# A helical minibinder against a thioredoxin domain-containing protein

The starting design is a 94-residue minibinder that lays its second and third helices against a thioredoxin domain-containing protein from Planctomycetota. All structures and binding effects described here are predicted by computation, and none has been measured.

Target sequence: MPRADRPDVKLEVIDEQGFAAALRRHRGKVVLVDFWATWCGPCVELFPHTVQLHRRLGDQGLAVISVSLDDPVDDRADVLEFLTHQDATFENFVSRYGAGTKSIEVFEIVDGAVPHFKLYDRHGKLQKTFASGSEGIDPAQIDLAVKALLKNM

Starting design: DRERRERERRLLREMERLLREYEEYLRLLERVRDPREIGRIFRELRRLNARFNRLARRTKSARFRELEEEWFEYFLEFQRYQKEYWLWERARRQ

On binder helix 2, Arg46, Asn49 and Ala50 gather around target Trp39, Asn53 hydrogen-bonds to the backbone of target Thr38, and Arg54 pairs with target Asp78. On helix 3, Phe72 and Phe75 cover target Pro42, Gln79 bonds to the backbone of target Val114, and Trp86 lies against target Thr101, Ile104 and Gly112. Binder Glu89 and Arg93 reach target Thr101 and Glu105.

Each variant is built from, and compared with, the template, meaning the leading design at that point. Mutations are always in the binder.

## The Phe82 and Trp39 surfaces of the target

Mutating arginine 57 to tyrosine and tryptophan 71 to phenylalanine is favored by the calculation, and this variant becomes the template. Arg57, on helix 2, only grazes target Val44 and Phe82, whereas Tyr57 hydrogen-bonds to target Gln86. A ring with a polar tip plausibly suits this partly hydrophobic patch. Neither residue at position 71, on helix 3, keeps a consistent contact, but the two effects cannot be separated.

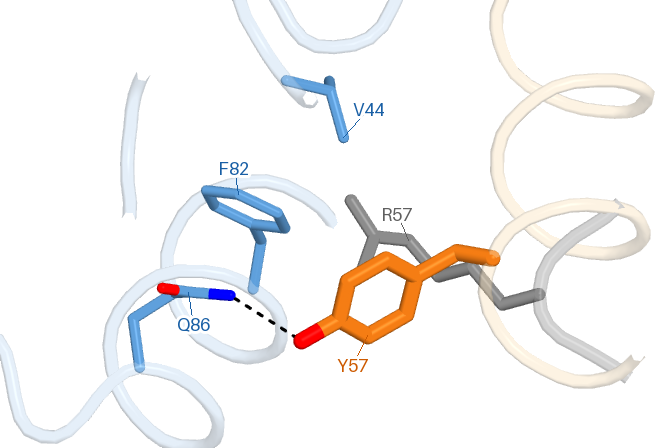
Arginine 57 to tyrosine near target Val44, Phe82 and Gln86, with the old side chain gray, the new one orange and target residues blue. Throughout, dashed lines are the polar contacts of just the one model drawn; some don't hold up in repeat predictions, and the text doesn't count them.

Arginine 46 to serine with asparagine 49 to tyrosine is predicted to diminish binding sharply. Both original residues rest against target Trp39, and Arg46 also reaches Ala99. The variant cannot be placed reliably on the target. Serine may be too short to cover the indole ring, or tyrosine too large to fit beside it.

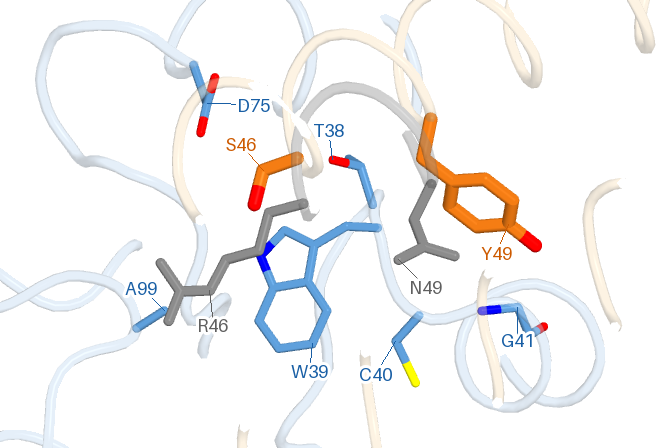
Asparagine 49 to tyrosine and arginine 46 to serine, with target Thr38, Trp39, Cys40, Gly41, Asp75 and Ala99.

Glutamine 82 to leucine scores below the template. Gln82, on helix 3, brushes target Trp39, while leucine makes no lasting contact. The added hydrophobic surface apparently finds no partner, though so marginal a contact explains little.

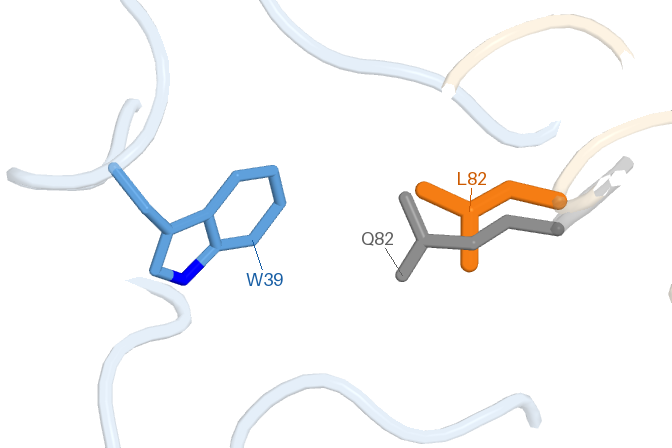
Glutamine 82 to leucine beside target Trp39.

## Helix 3 and its flanking contacts

The calculation disfavors arginine 58 to glutamate combined with lysine 83 to tyrosine, and leaves the binding mode uncertain. In the template, Arg58 lies at the fringe of target Glu81, and Lys83 forms a salt bridge with target Asp111. The mutations put a negative charge near one acid and remove a positive charge from the other, and either could matter.

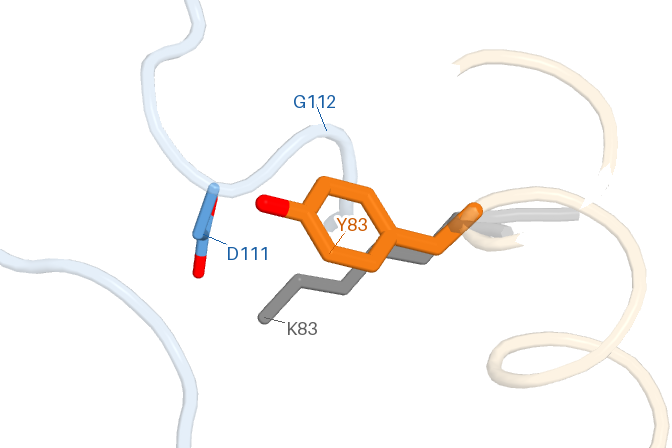
Lysine 83 to tyrosine, with target Asp111 and Gly112.

Phenylalanine 75 to isoleucine with arginine 93 to lysine is predicted to be highly damaging. Phe75 spans target Trp39, Cys40 and Pro42, and Arg93 pairs with target Glu105. No dependable complex emerges. Because lysine keeps the charge, replacing the flat ring with a branched side chain is the likelier cause.

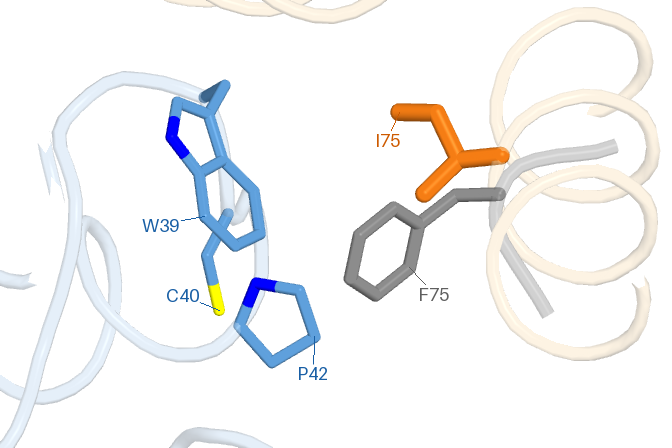
Phenylalanine 75 to isoleucine, with target Trp39, Cys40 and Pro42.

On its own, tryptophan 86 to glutamine is predicted to diminish binding. Tryptophan covers target Thr101 and Ile104, but glutamine reaches only Thr101. Binder Lys83, Glu89 and Arg93 also lose contacts with target Asp111, Thr101 and Glu105, respectively. A hydrophobic ring here seems to hold this end of helix 3 in place.

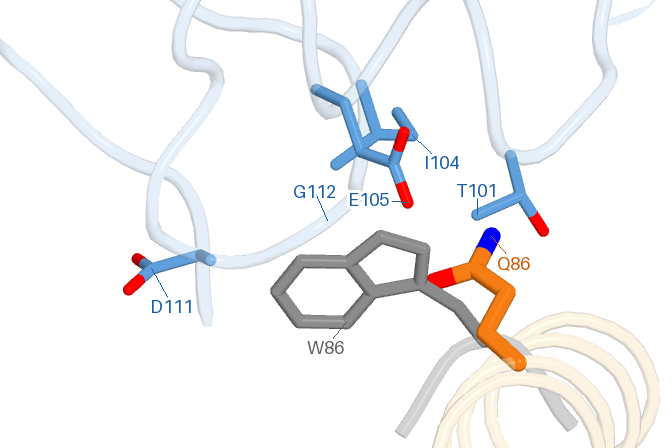
Tryptophan 86 to glutamine, with target Thr101, Ile104, Glu105, Asp111 and Gly112.

Arginine 46 to tyrosine together with phenylalanine 75 to methionine scores far below the template. Both positions border target Trp39, and the variant has no well-defined position on the target. Flexible methionine may be a poor substitute for the ring, or rigid tyrosine may not follow arginine's path toward target Ala99.

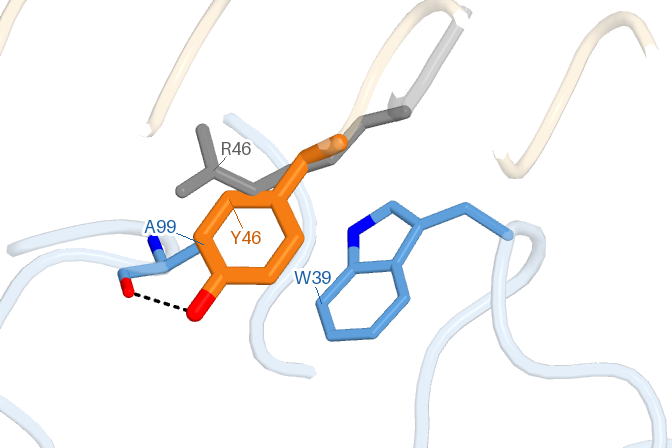
Arginine 46 to tyrosine, with target Trp39 and Ala99.

Arginine 43 to lysine with tryptophan 86 to phenylalanine is predicted to boost binding, and both mutations enter the template. On helix 2, Lys43 forms a salt bridge with target Asp74, where arginine had no stable partner. Phe86 retains the contacts with target Thr101 and Ile104, so a smaller ring appears sufficient. Either mutation could supply the gain.

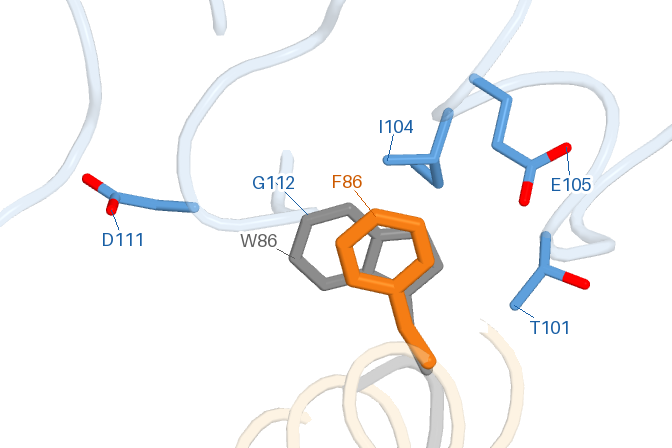
Tryptophan 86 to phenylalanine, with target Thr101, Ile104, Glu105, Asp111 and Gly112.

## Helix 2 and the patch around target Pro42

Tyrosine 57 to glutamate with phenylalanine 72 to leucine is strongly disfavored. In the current template, Tyr57 leans on target His85 and Phe72 on target Pro42. The variant yields no trustworthy arrangement. It loses both rings and brings a negative charge toward an already acidic face, so several causes are possible.

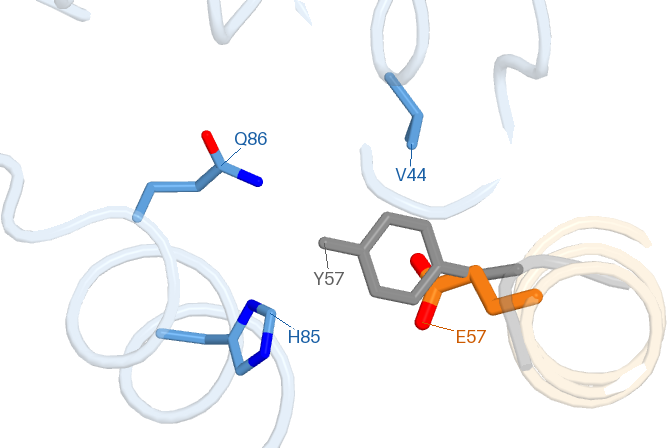
Tyrosine 57 to glutamate, overlaid on the template's pose, with target Val44, His85 and Gln86.

The single mutation arginine 54 to glutamate is predicted to diminish binding greatly. Arg54 forms a salt bridge with target Asp78, and with the charge reversed the calculation no longer settles on a complex. Repulsion between carboxylates is the natural inference.

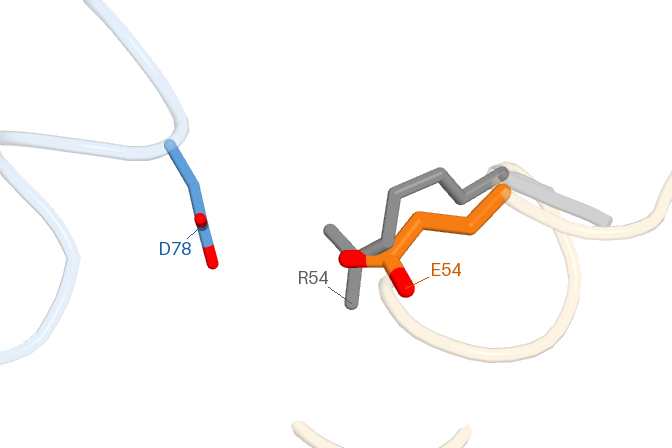
Arginine 54 to glutamate, overlaid on the template's pose, with target Asp78.

A variant combining asparagine 49 to leucine, alanine 50 to isoleucine and phenylalanine 72 to valine scores far below the template. Its placement is again unresolved. Asn49 and Ala50 sit close against target Trp39, where larger side chains may crowd the surface, while valine offers less cover for target Pro42.

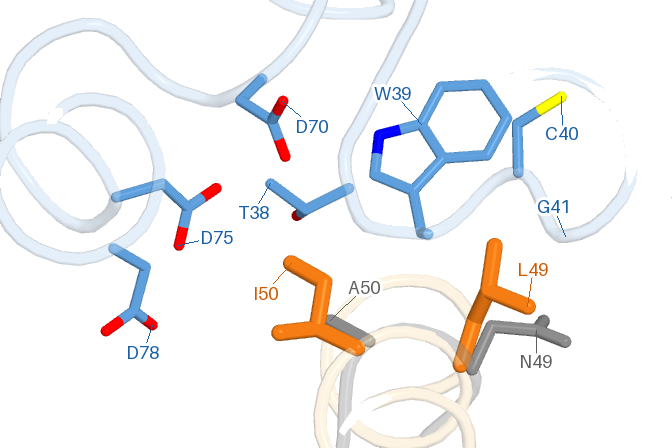
Alanine 50 to isoleucine and asparagine 49 to leucine, overlaid on the template's pose, with target Thr38, Trp39, Cys40, Gly41, Asp70, Asp75 and Asp78.

Asparagine 49 to isoleucine with tyrosine 57 to glutamine is disfavored. Ile49 still meets target Trp39, but Gln57 gives up the contact with target His85 and only skims Val44 and Phe82. The contacts point to the missing ring, although extra bulk at position 49 may contribute.

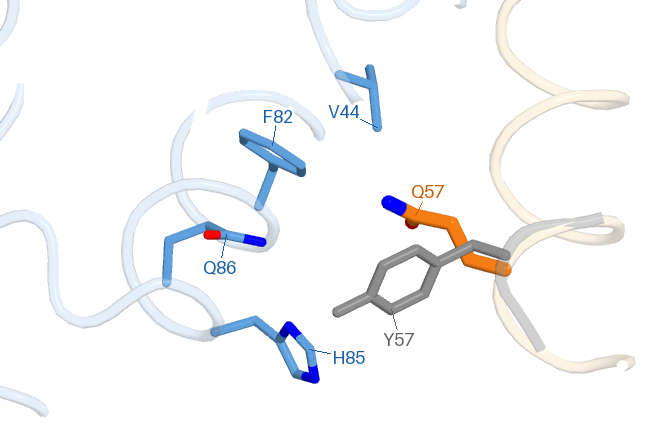
Tyrosine 57 to glutamine, with target Val44, Phe82, His85 and Gln86.

## The Thr38–Trp39 loop and its surroundings

Alanine 50 to serine with phenylalanine 75 to histidine is predicted to be very damaging, and no reliable binding mode is found. Ala50 adjoins target Thr38 and Trp39, and serine adds only a hydroxyl. Histidine is smaller and more polar than phenylalanine, and may suit the nonpolar Trp39–Cys40–Pro42 surface poorly.

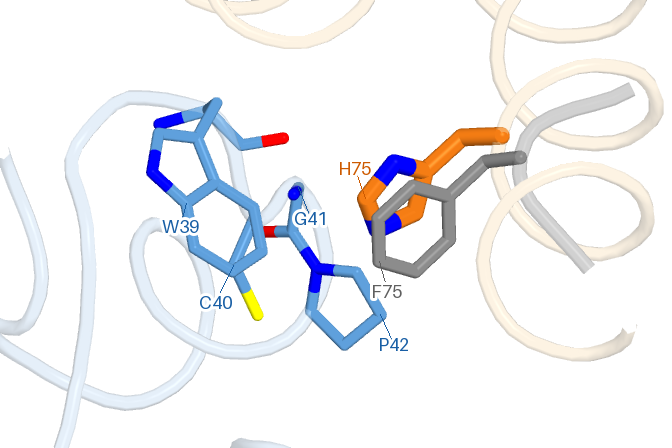
Phenylalanine 75 to histidine, with target Trp39, Cys40, Gly41 and Pro42.

Alanine 50 to asparagine is predicted to be tolerated, scoring about level with the template, which is retained. Asn50 hydrogen-bonds to target Thr38 and stays against Trp39. The site evidently accepts a modest polar group, whose new bond may just offset the cost of shedding water.

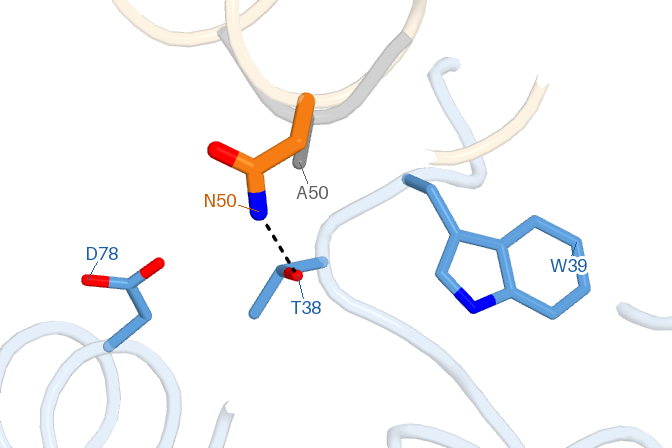
Alanine 50 to asparagine, with target Thr38, Trp39 and Asp78.

Asparagine 49 to glycine scores far above the template and is carried forward. Asparagine presses against target Trp39, whereas glycine makes only glancing contact with Thr38 and Trp39. Binder Arg58 gains a salt bridge with target Glu81, while Arg54 loses its bridge to Asp78. Although glycine usually destabilizes helices, removing the side chain may let helix 2 seat more comfortably. That would fit the poor showing of variants with tyrosine, leucine or isoleucine here.

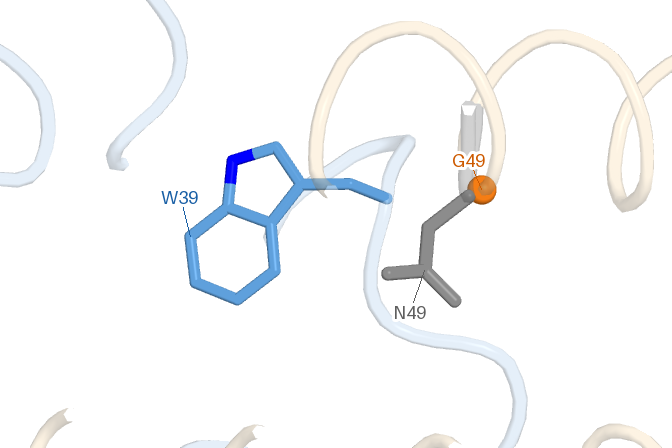
Asparagine 49 to glycine beside target Trp39.

Arginine 46 to methionine, tyrosine 57 to phenylalanine and phenylalanine 86 to tyrosine together score below the template. Met46 and Tyr86 preserve their predecessors' contacts. Tyr57 now lies against target Val44, Phe82 and His85, but Phe57 only grazes Val44, and binder Gln79 loses contact with target Ala113. The hydroxyl may help position the ring at 57, though its effect is not isolated.

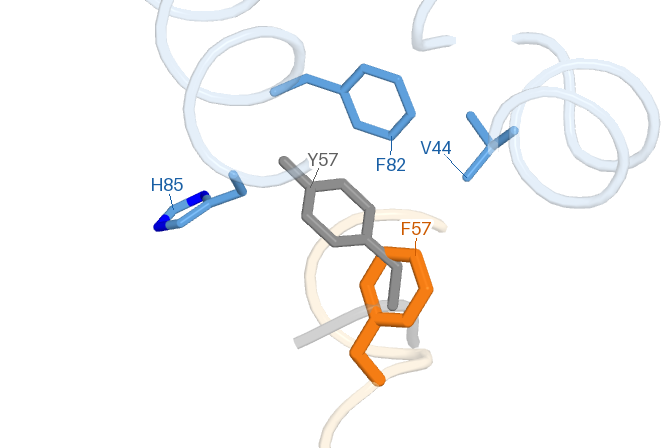
Tyrosine 57 to phenylalanine, with target Val44, Phe82 and His85.

Combining alanine 50 to serine, phenylalanine 72 to asparagine and lysine 83 to alanine is predicted to be advantageous, and all three are kept. Ser50 stays snug against target Thr38 and Trp39 while adding hydrogen bonds to Thr38 and the Trp39 backbone. Asn72 keeps contact with target Pro42, extends to Gly41 and hydrogen-bonds to Glu45. Ala83 still touches target Asp111, without the salt bridge. The new hydrogen bonds plausibly drive the gain, but no mutation can be credited alone. Serine's presence here also suggests that His75 was the problem in their earlier pairing.

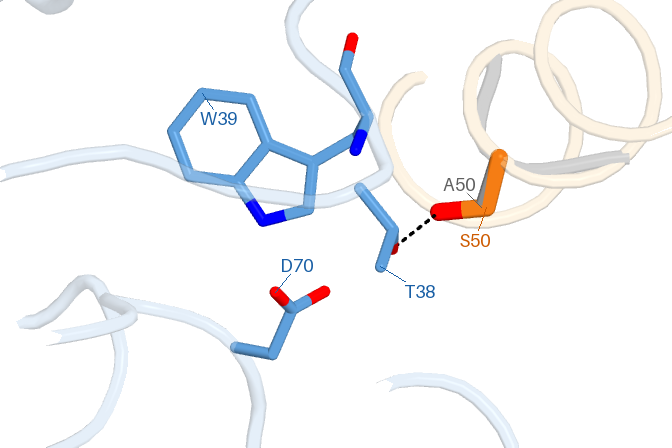
Alanine 50 to serine, with target Thr38, Trp39 and Asp70.

## The resulting complex

This last variant is the best overall, scoring far above the starting design with a confidently modelled interface. It carries Lys43, Gly49, Ser50, Tyr57, Phe71, Asn72, Ala83 and Phe86.

Final design: DRERRERERRLLREMERLLREYEEYLRLLERVRDPREIGRIFKELRRLGSRFNRLAYRTKSARFRELEEEFNEYFLEFQRYQAEYFLWERARRQ

Binder Phe71 now touches target Gly41, and Arg54 and Arg58 both pair with target Glu81. The Lys43 salt bridge is no longer seen, and binder Glu68 remains near the similarly charged target Glu45.

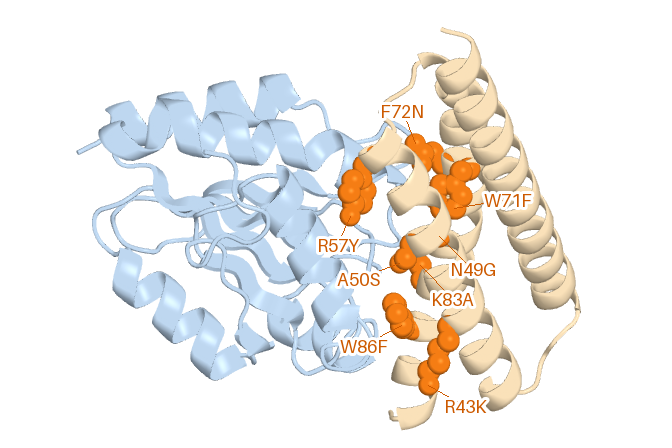
The final complex, with the target pale blue, the binder pale orange and side chains that differ from the start shown as orange spheres.

## What the target wants from a binder

Around target Thr38 and Trp39, the predictions favor glycine at binder position 49, a small residue such as serine at 50, and retaining Arg46. They favor rings on the neighboring hydrophobic patches: phenylalanine at 75 over target Trp39, Cys40 and Pro42, tyrosine at 57 against Val44, Phe82 and His85, and phenylalanine or tryptophan at 86 against Thr101 and Ile104.

Arginines at binder positions 54 and 58 complement the target's acidic face. Position 72 can take a hydrogen-bonding asparagine, and the salt bridge at 83 appears dispensable. Binder Asn53, Gln79 and Glu89 supply hydrogen bonds in both the starting and final designs, but their contributions are untested.

The predictions argue against glutamate at 54 and glutamine at 86, and give no reward for leucine at 82. With less certainty, because the mutations come in combinations, they also discourage bulky residues at 49 and 50, replacing Phe75 or Tyr57, shorter aliphatic residues at 72, and a negative charge at 58.